A tyrosine in a loop of the target, a creatininase family protein, lies against the second helix of an 81-residue minibinder. The surrounding site is also mostly loops. Every structure here, and every gain, loss or lack of change, is a computed estimate rather than a measurement.

Target sequence: MMRFEELTSPEVASLDRDRTVFILPLGSVEQHGNHMPLGTDTLLAHAVSLAAAERSPGKTAVLPPPWYGFSAHHMRFPGSVTLKAETLMAVAEDIVGSLVSHGFRRILIVNGHGGNGGVIDLLASKLGHRHYGKARIAALTYFQLAREAIAALRRSEAGGMGHACEFETAMIQHIRPELVKMERAVATYPDPGSSYLTTDLLGGSAIKTYLDFADLSPTGTLGDPALATPDAGGKFFEAVVGELAAFIEDFRGWAIAEQPK

Starting binder: GRRFEDEPDPEPDPERRYFRIDARYFGAFAVRNLDRVLADGNPSGAKRRHLRRHIRSALALLEQYGLSDTADYARLKAYLQ

The predicted pose of the binder on its target:
Amino acid sequence: MMRFEELTSPEVASLDRDRTVFILPLGSVEQHGNHMPLGTDTLLAHAVSLAAAERSPGKTAVLPPPWYGFSAHHMRFPGSVTLKAETLMAVAEDIVGSLVSHGFRRILIVNGHGGNGGVIDLLASKLGHRHYGKARIAALTYFQLAREAIAALRRSEAGGMGHACEFETAMIQHIRPELVKMERAVATYPDPGSSYLTTDLLGGSAIKTYLDFADLSPTGTLGDPALATPDAGGKFFEAVVGELAAFIEDFRGWAIAEQPK
Amino acid sequence: GRRFEDEPDPEPDPERRYFRIDARYFGAFAVRNLDRVLADGNPSGAKRRHLRRHIRSALALLEQYGLSDTADYARLKAYLQ
Repeated sequence: MMRFEELTSPEVASLDRDRTVFILPLGSVEQHGNHMPLGTDTLLAHAVSLAAAERSPGKTAVLPPPWYGFSAHHMRFPGSVTLKAETLMAVAEDIVGSLVSHGFRRILIVNGHGGNGGVIDLLASKLGHRHYGKARIAALTYFQLAREAIAALRRSEAGGMGHACEFETAMIQHIRPELVKMERAVATYPDPGSSYLTTDLLGGSAIKTYLDFADLSPTGTLGDPALATPDAGGKFFEAVVGELAAFIEDFRGWAIAEQPK
Repeated sequence: GRRFEDEPDPEPDPERRYFRIDARYFGAFAVRNLDRVLADGNPSGAKRRHLRRHIRSALALLEQYGLSDTADYARLKAYLQ
């Protein structure tokens, strides 16, 4: 089984120190519109990581996600829970440090929450420097890794896939359909007020600014979740898992520099 | 502060009350979005299509929760004619 928390200590002791890839899934507990569960980001990052790990059984282990993320911009919605950015970073640093202290050398952070983006960028640099010569650390946001594959499958136009949207709704419909209340779903297409800003998951902006979600979307949704179907969710899921699995195998082969004494 | 949880509504069921308050706020938000787009002298085709989809969703929500007699509903409905 690829779930690290289900291994016994002797089973962990038997893992290949040099080649085993450890995945730390990160997400959030935050509003996802009226139709989707608070745990969407963590559920998806975890499920994608587990499915990708199944493609290299015994060679890739998935850690239990710490669930909570940096979700300050959702705190005006009921049920949202945020860590400070510094706290999230410290939690991840301690977890990665623990694995490195046991001699594990390949650790991948798989993020499912857009709001964690700045944290995982800094984490990758800090951990890579801290553990230089001992381990390789990488971080990615899974839907950005799979950007082209998702774009080939999406039905919404650019601007229509922001939050609790076609993609996320379809993905949860695929893995946990009982958690989706589609009768509560609404389409929301706010104007962000500038051509320099985008709200699409597959888009990017050179501009970084704070946008409070209650000002941006009073329903919490960005885009059109009605475009989601469980069948489309299965296709999105397989595409994302395929991209992540391919990256895991590439990452397994990355050189680990040896520091001079 | 919380978004709009303290806004009064006579609906006795707490869950339905939440959605009625949400729908009234969404209707008002859709009207402000409509006004903003109308003030833009040359909105893109995508912006116009997104606005219409947004408005249809707001009307459906207002209907679902018994709010089709509101001024915001009438304003949005008139735009779609």

That tyrosine is Tyr189. All swaps are in the binder, and each variant is built on and compared with the running best, initially the starting design.

## Position 46

What does p.Ala46Arg do in helix 2, where alanine only grazes the target's Glu157?

The variant is predicted to bind better and becomes the running best. Arginine rests against Glu157, probably because its longer side chain spans the gap.

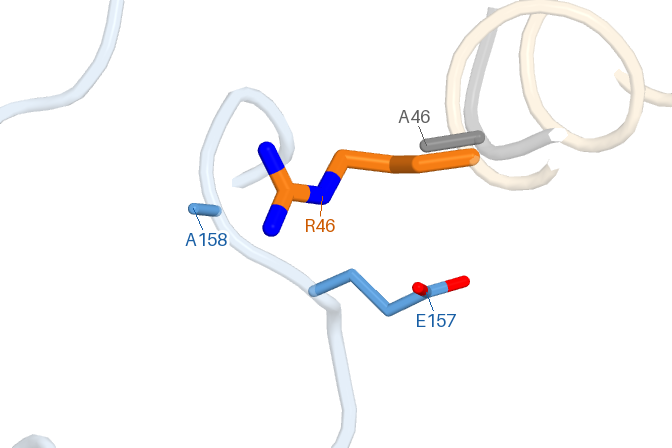
The p.Ala46Arg swap, with the old side chain gray, the new one orange, and target Glu157 and Ala158 blue. Each close-up shows one of several predicted models, with close polar atoms joined by dashes; the text counts only contacts that most of the models share.

## Position 57

Ser57 in helix 2 touches target Ala187 and hydrogen-bonds to its backbone. How does p.Ser57Tyr fare?

The modelled interaction gets much weaker, so serine stays. Tyrosine contacts target Val186 and Ala187 without the hydrogen bond, and contacts with Tyr189 and Asp191 are lost elsewhere. The bulky ring may push the helix away.

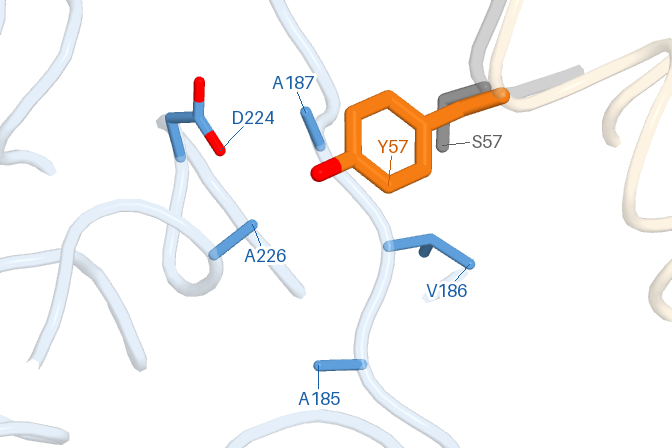
The p.Ser57Tyr swap beside target Val186 and Ala187.

## Positions 18 and 46

Binder Tyr18 in helix 1 lies against target Pro78, and binder Arg46 against Glu157. What follows from p.Tyr18Met with p.Arg46Tyr?

The pair is predicted to bind far worse and is dropped. The binder cannot be placed reliably on the target, so contacts offer no explanation, and neither swap can be singled out.

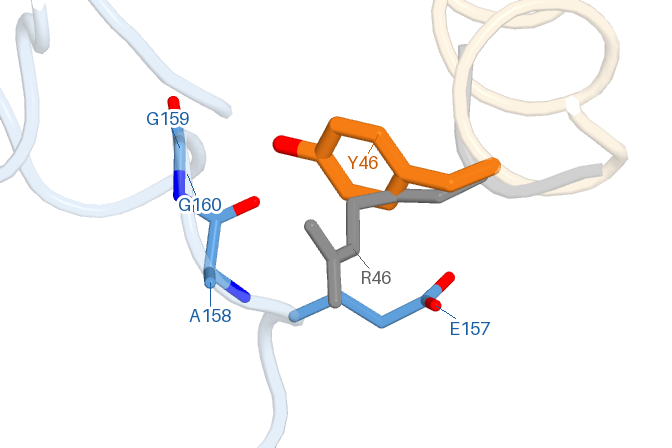
The p.Arg46Tyr swap, overlaid on the earlier design's pose, near target Glu157 to Gly160.

## Position 22

Asp22 in helix 1 hydrogen-bonds to target Asn34. What is the effect of p.Asp22Gln?

It is predicted to boost binding and joins the running best. Glutamine keeps the bond and also reaches target Thr219, while binder Phe26 gains contact with Pro218. The extra length plausibly outweighs losses elsewhere, including binder Asn33's bond to the Tyr189 backbone.

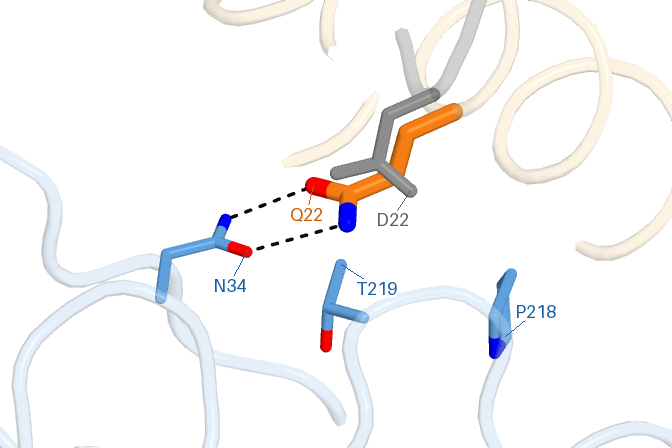
The p.Asp22Gln swap with target Asn34, Pro218 and Thr219.

## Positions 4 and 29

Phe4, in the binder's opening loop, touches target Phe77, while Phe29 in helix 1 covers target Pro190, Asp215, Leu216 and Pro218. What happens with p.Phe4Leu and p.Phe29Met?

Predicted binding is about the same, and neither is kept. Leucine meets target Phe77 and Ala214 and forms a backbone hydrogen bond with Arg76; methionine touches Ser217 and Pro218. Neither binder ring appears essential, though opposing effects could cancel.

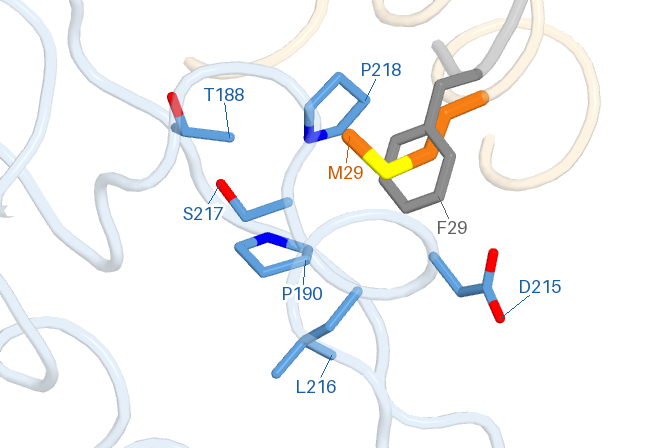
The p.Phe29Met swap near target Pro190, Ser217 and Pro218.

## Position 4

Does p.Phe4Tyr, adding a hydroxyl to the ring against target Phe77, make a difference?

The modelled interaction holds steady, and phenylalanine remains. Tyrosine keeps the contact and hydrogen-bonds to the target's Pro218 backbone, a bond that may only repay the cost of displacing water.

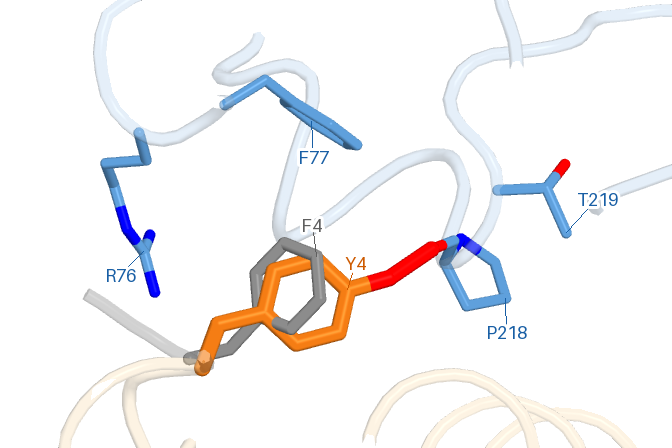
The p.Phe4Tyr swap with target Phe77 and Pro218.

## Position 26

Phe26 in helix 1 nestles among target Val186, Thr188, Pro218 and Thr219. How does the site respond to p.Phe26Trp?

The swap is predicted to diminish binding sharply and is discarded. Tryptophan loses Val186, and in helix 2 Arg46 and His50 lose their packing against target Glu157 and Gly159. The larger ring probably shifts the binder in a space that suits phenylalanine.

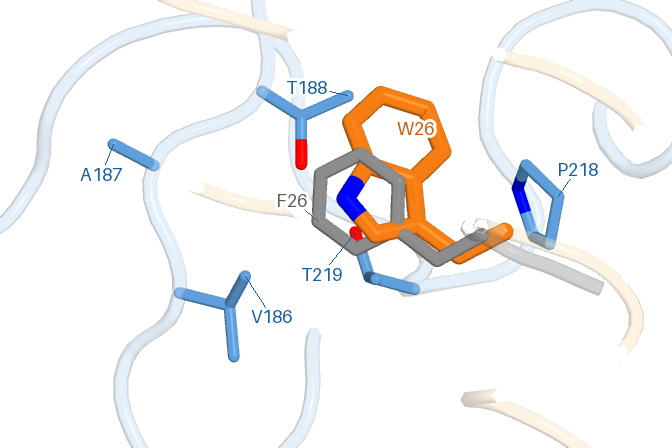
The p.Phe26Trp swap among target Val186, Thr188, Pro218 and Thr219.

## Position 19

What does p.Phe19Lys do in helix 1, where the ring leans on target Asn34?

This variant is predicted to bind worse, so Phe19 stays. Lysine brings a positive charge close to target Arg184, making repulsion a likely cause.

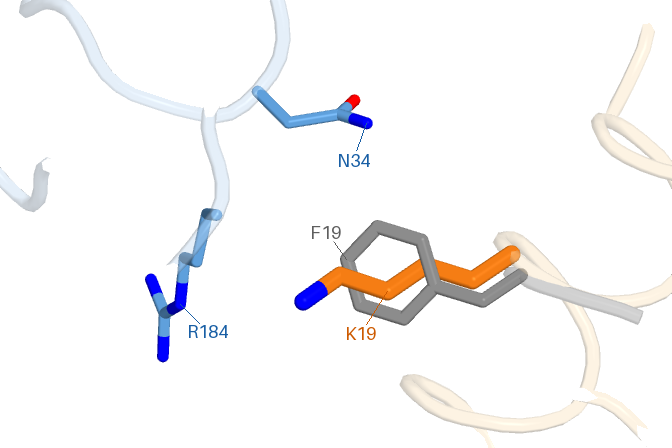
The p.Phe19Lys swap beside target Asn34 and Arg184.

## Positions 22 and 57

Binder Gln22 engages target Asn34 and Thr219, and binder Ser57 bonds to the Ala187 backbone. What comes of p.Gln22Thr plus p.Ser57Pro?

The modelled interaction gets far weaker, and both are dropped. No trustworthy bound arrangement emerges. Proline can disrupt a helix and threonine has less reach than glutamine, but their contributions cannot be separated.

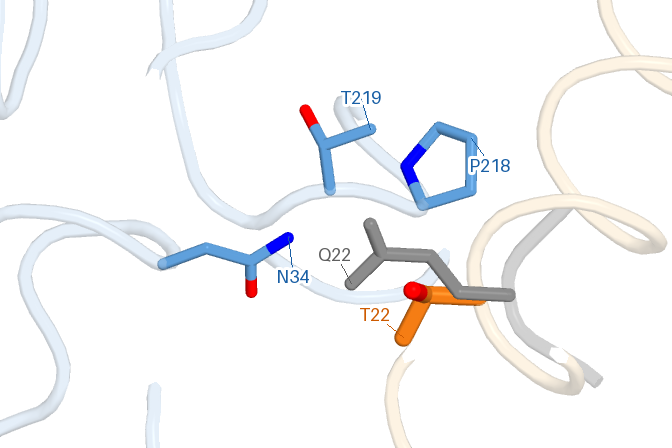
The p.Gln22Thr swap near target Asn34, Pro218 and Thr219.

## Lysine at 46

Binder Arg46 now lies along target Glu157 and Ala158, hydrogen-bonding to the latter's backbone. How does p.Arg46Lys compare?

It is predicted to bind about equally well, leaving the running best unchanged. Lysine preserves the Glu157 contact and the backbone bond, suggesting that either long side chain can serve.

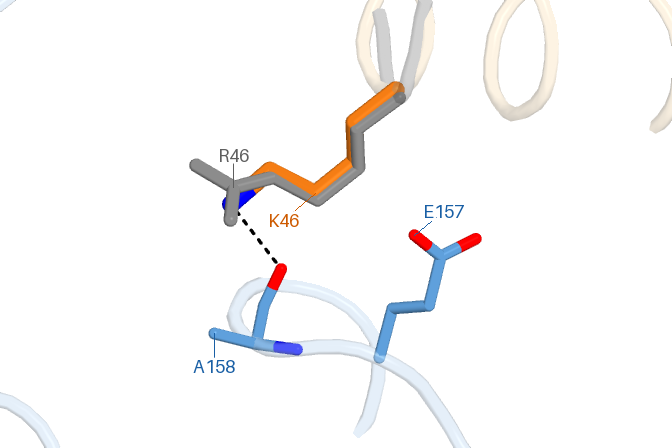
The p.Arg46Lys swap with target Glu157 and Ala158.

## Position 49

Arg49 in helix 2 forms a salt bridge with target Glu157. What does p.Arg49Val bring?

The modelled interaction gets weaker, and arginine is retained. Valine makes no lasting contact with the target. Other contacts come and go, but the missing charge pair is the simplest explanation.

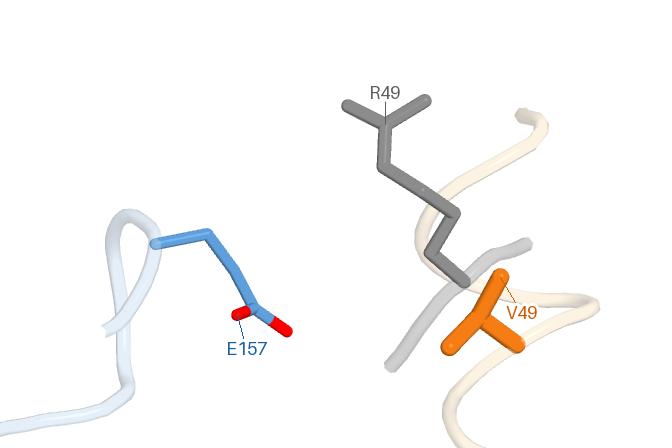
The p.Arg49Val swap with target Glu157.

## Positions 4 and 46

With binder Phe4 on target Phe77, and binder Arg46 on Glu157 and Ala158, what do p.Phe4Tyr and p.Arg46Leu do together?

Predicted binding scarcely moves, and neither is carried forward. Tyrosine bonds to the target's Pro218 backbone, while leucine still touches Glu157. Since p.Phe4Tyr alone is neutral, position 46 seems to depend more on packing than on charge.

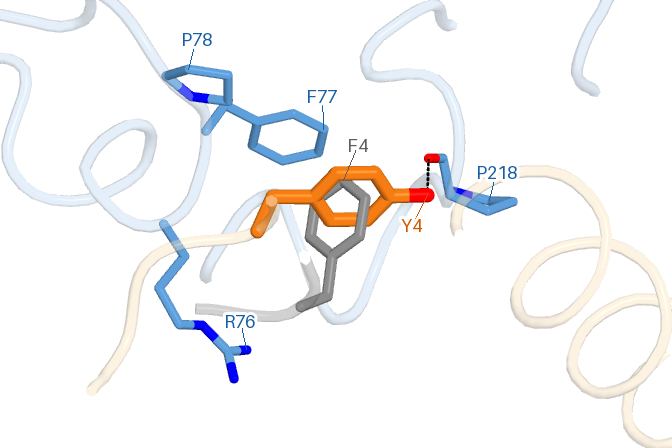
The p.Phe4Tyr swap near target Arg76, Phe77, Pro78 and Pro218.

## Positions 3 and 29

Arg3 in the binder's loop just brushes target Arg76, while binder Phe29 still covers Pro190, Asp215, Leu216 and Pro218. Where do p.Arg3Ile and p.Phe29Asp lead?

Together they are predicted to boost binding, giving a new running best. Isoleucine settles against target Phe77, and aspartate retains only Pro218. Binder Asn33 gains a bond to the Asp191 backbone, and binder His54 reaches Pro218. Nonpolar packing at position 3 or a closer fit around 29 could help, but neither swap is tested alone.

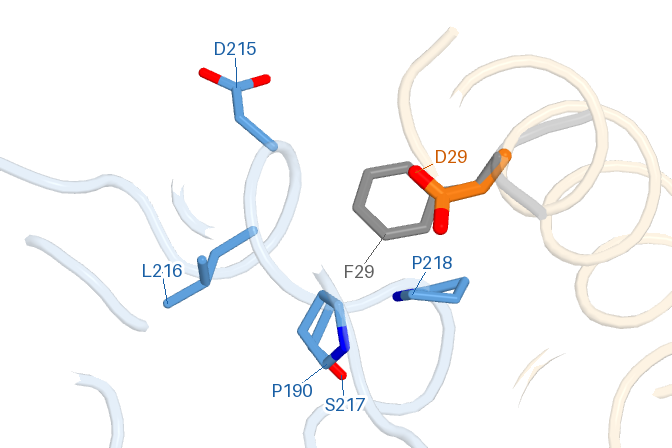
The p.Phe29Asp swap near target Pro190, Asp215 and Pro218.

## Position 54

His54 in helix 2 bonds to the backbone of target Tyr189 and touches Tyr189, Pro190 and Pro218. What changes with p.His54Asn?

The modelled interaction is about as strong, and histidine stays. Asparagine keeps the Tyr189 bond and contact, which may be this position's main job. A new salt bridge from binder Lys47 to Asp191 may also offset contacts lost by binder Tyr25 and Asn33.

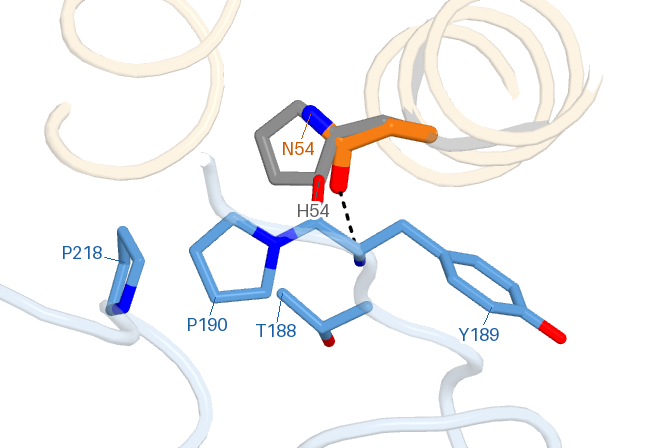
The p.His54Asn swap beside target Tyr189, Pro190 and Pro218.

## Asparagine at 22

Binder Gln22 bonds to target Asn34 and touches Thr219. How does p.Gln22Asn perform?

It is predicted to diminish binding and is set aside. Asparagine loses both partners and bonds to the target's Pro218 backbone instead. Like aspartate, it is one carbon shorter than glutamine, which points to reach as glutamine's advantage.

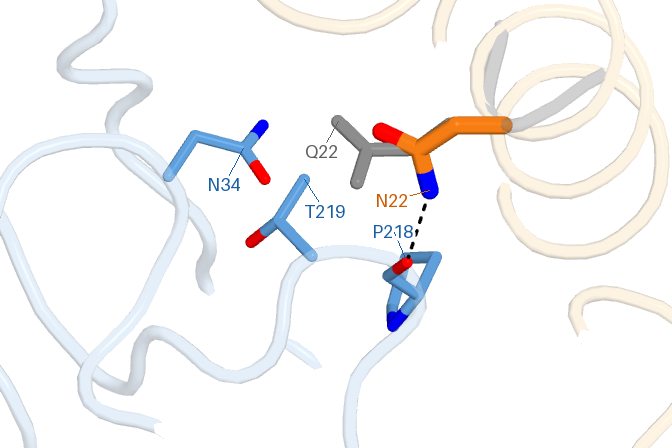
The p.Gln22Asn swap with target Asn34, Pro218 and Thr219.

## What the predictions favor

The overall best carries p.Arg3Ile, p.Asp22Gln, p.Phe29Asp and p.Ala46Arg, and is predicted to bind far better than the start.

Its sequence: GRIFEDEPDPEPDPERRYFRIQARYFGADAVRNLDRVLADGNPSGRKRRHLRRHIRSALALLEQYGLSDTADYARLKAYLQ

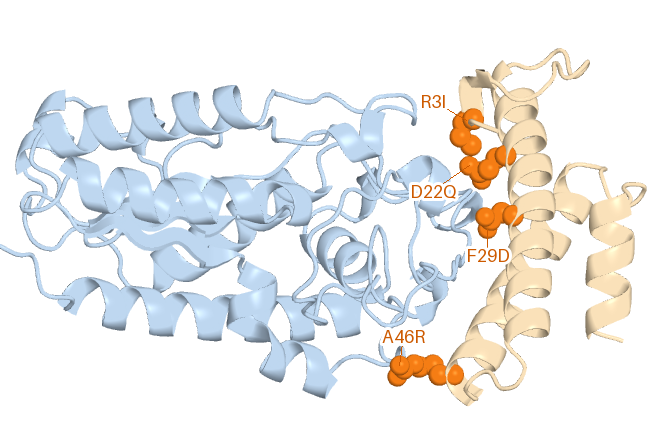
The final complex, with the target pale blue, the binder pale orange and side chains that differ from the start as orange spheres.

In helix 1, the predictions favor phenylalanine at 26 against target Val186, Thr188, Pro218 and Thr219, glutamine at 22 spanning Asn34 and Thr219, and phenylalanine at 19 beside Asn34 and Arg184. Binder Ile3 and Asp29 are supported only as a pair.

In helix 2, they favor arginine at 49 to pair with target Glu157, and a side chain at 46 that reaches the same residue, whether arginine, lysine or leucine. The target's loop backbone is best met by hydrogen-bonding side chains: histidine or asparagine at 54 for Tyr189, and a small serine at 57 for Ala187.

Binder position 4 appears tolerant. The predictions argue against extra bulk at 26 or 57, a positive charge at 19, a shorter side chain at 22, and giving up the salt bridge at 49.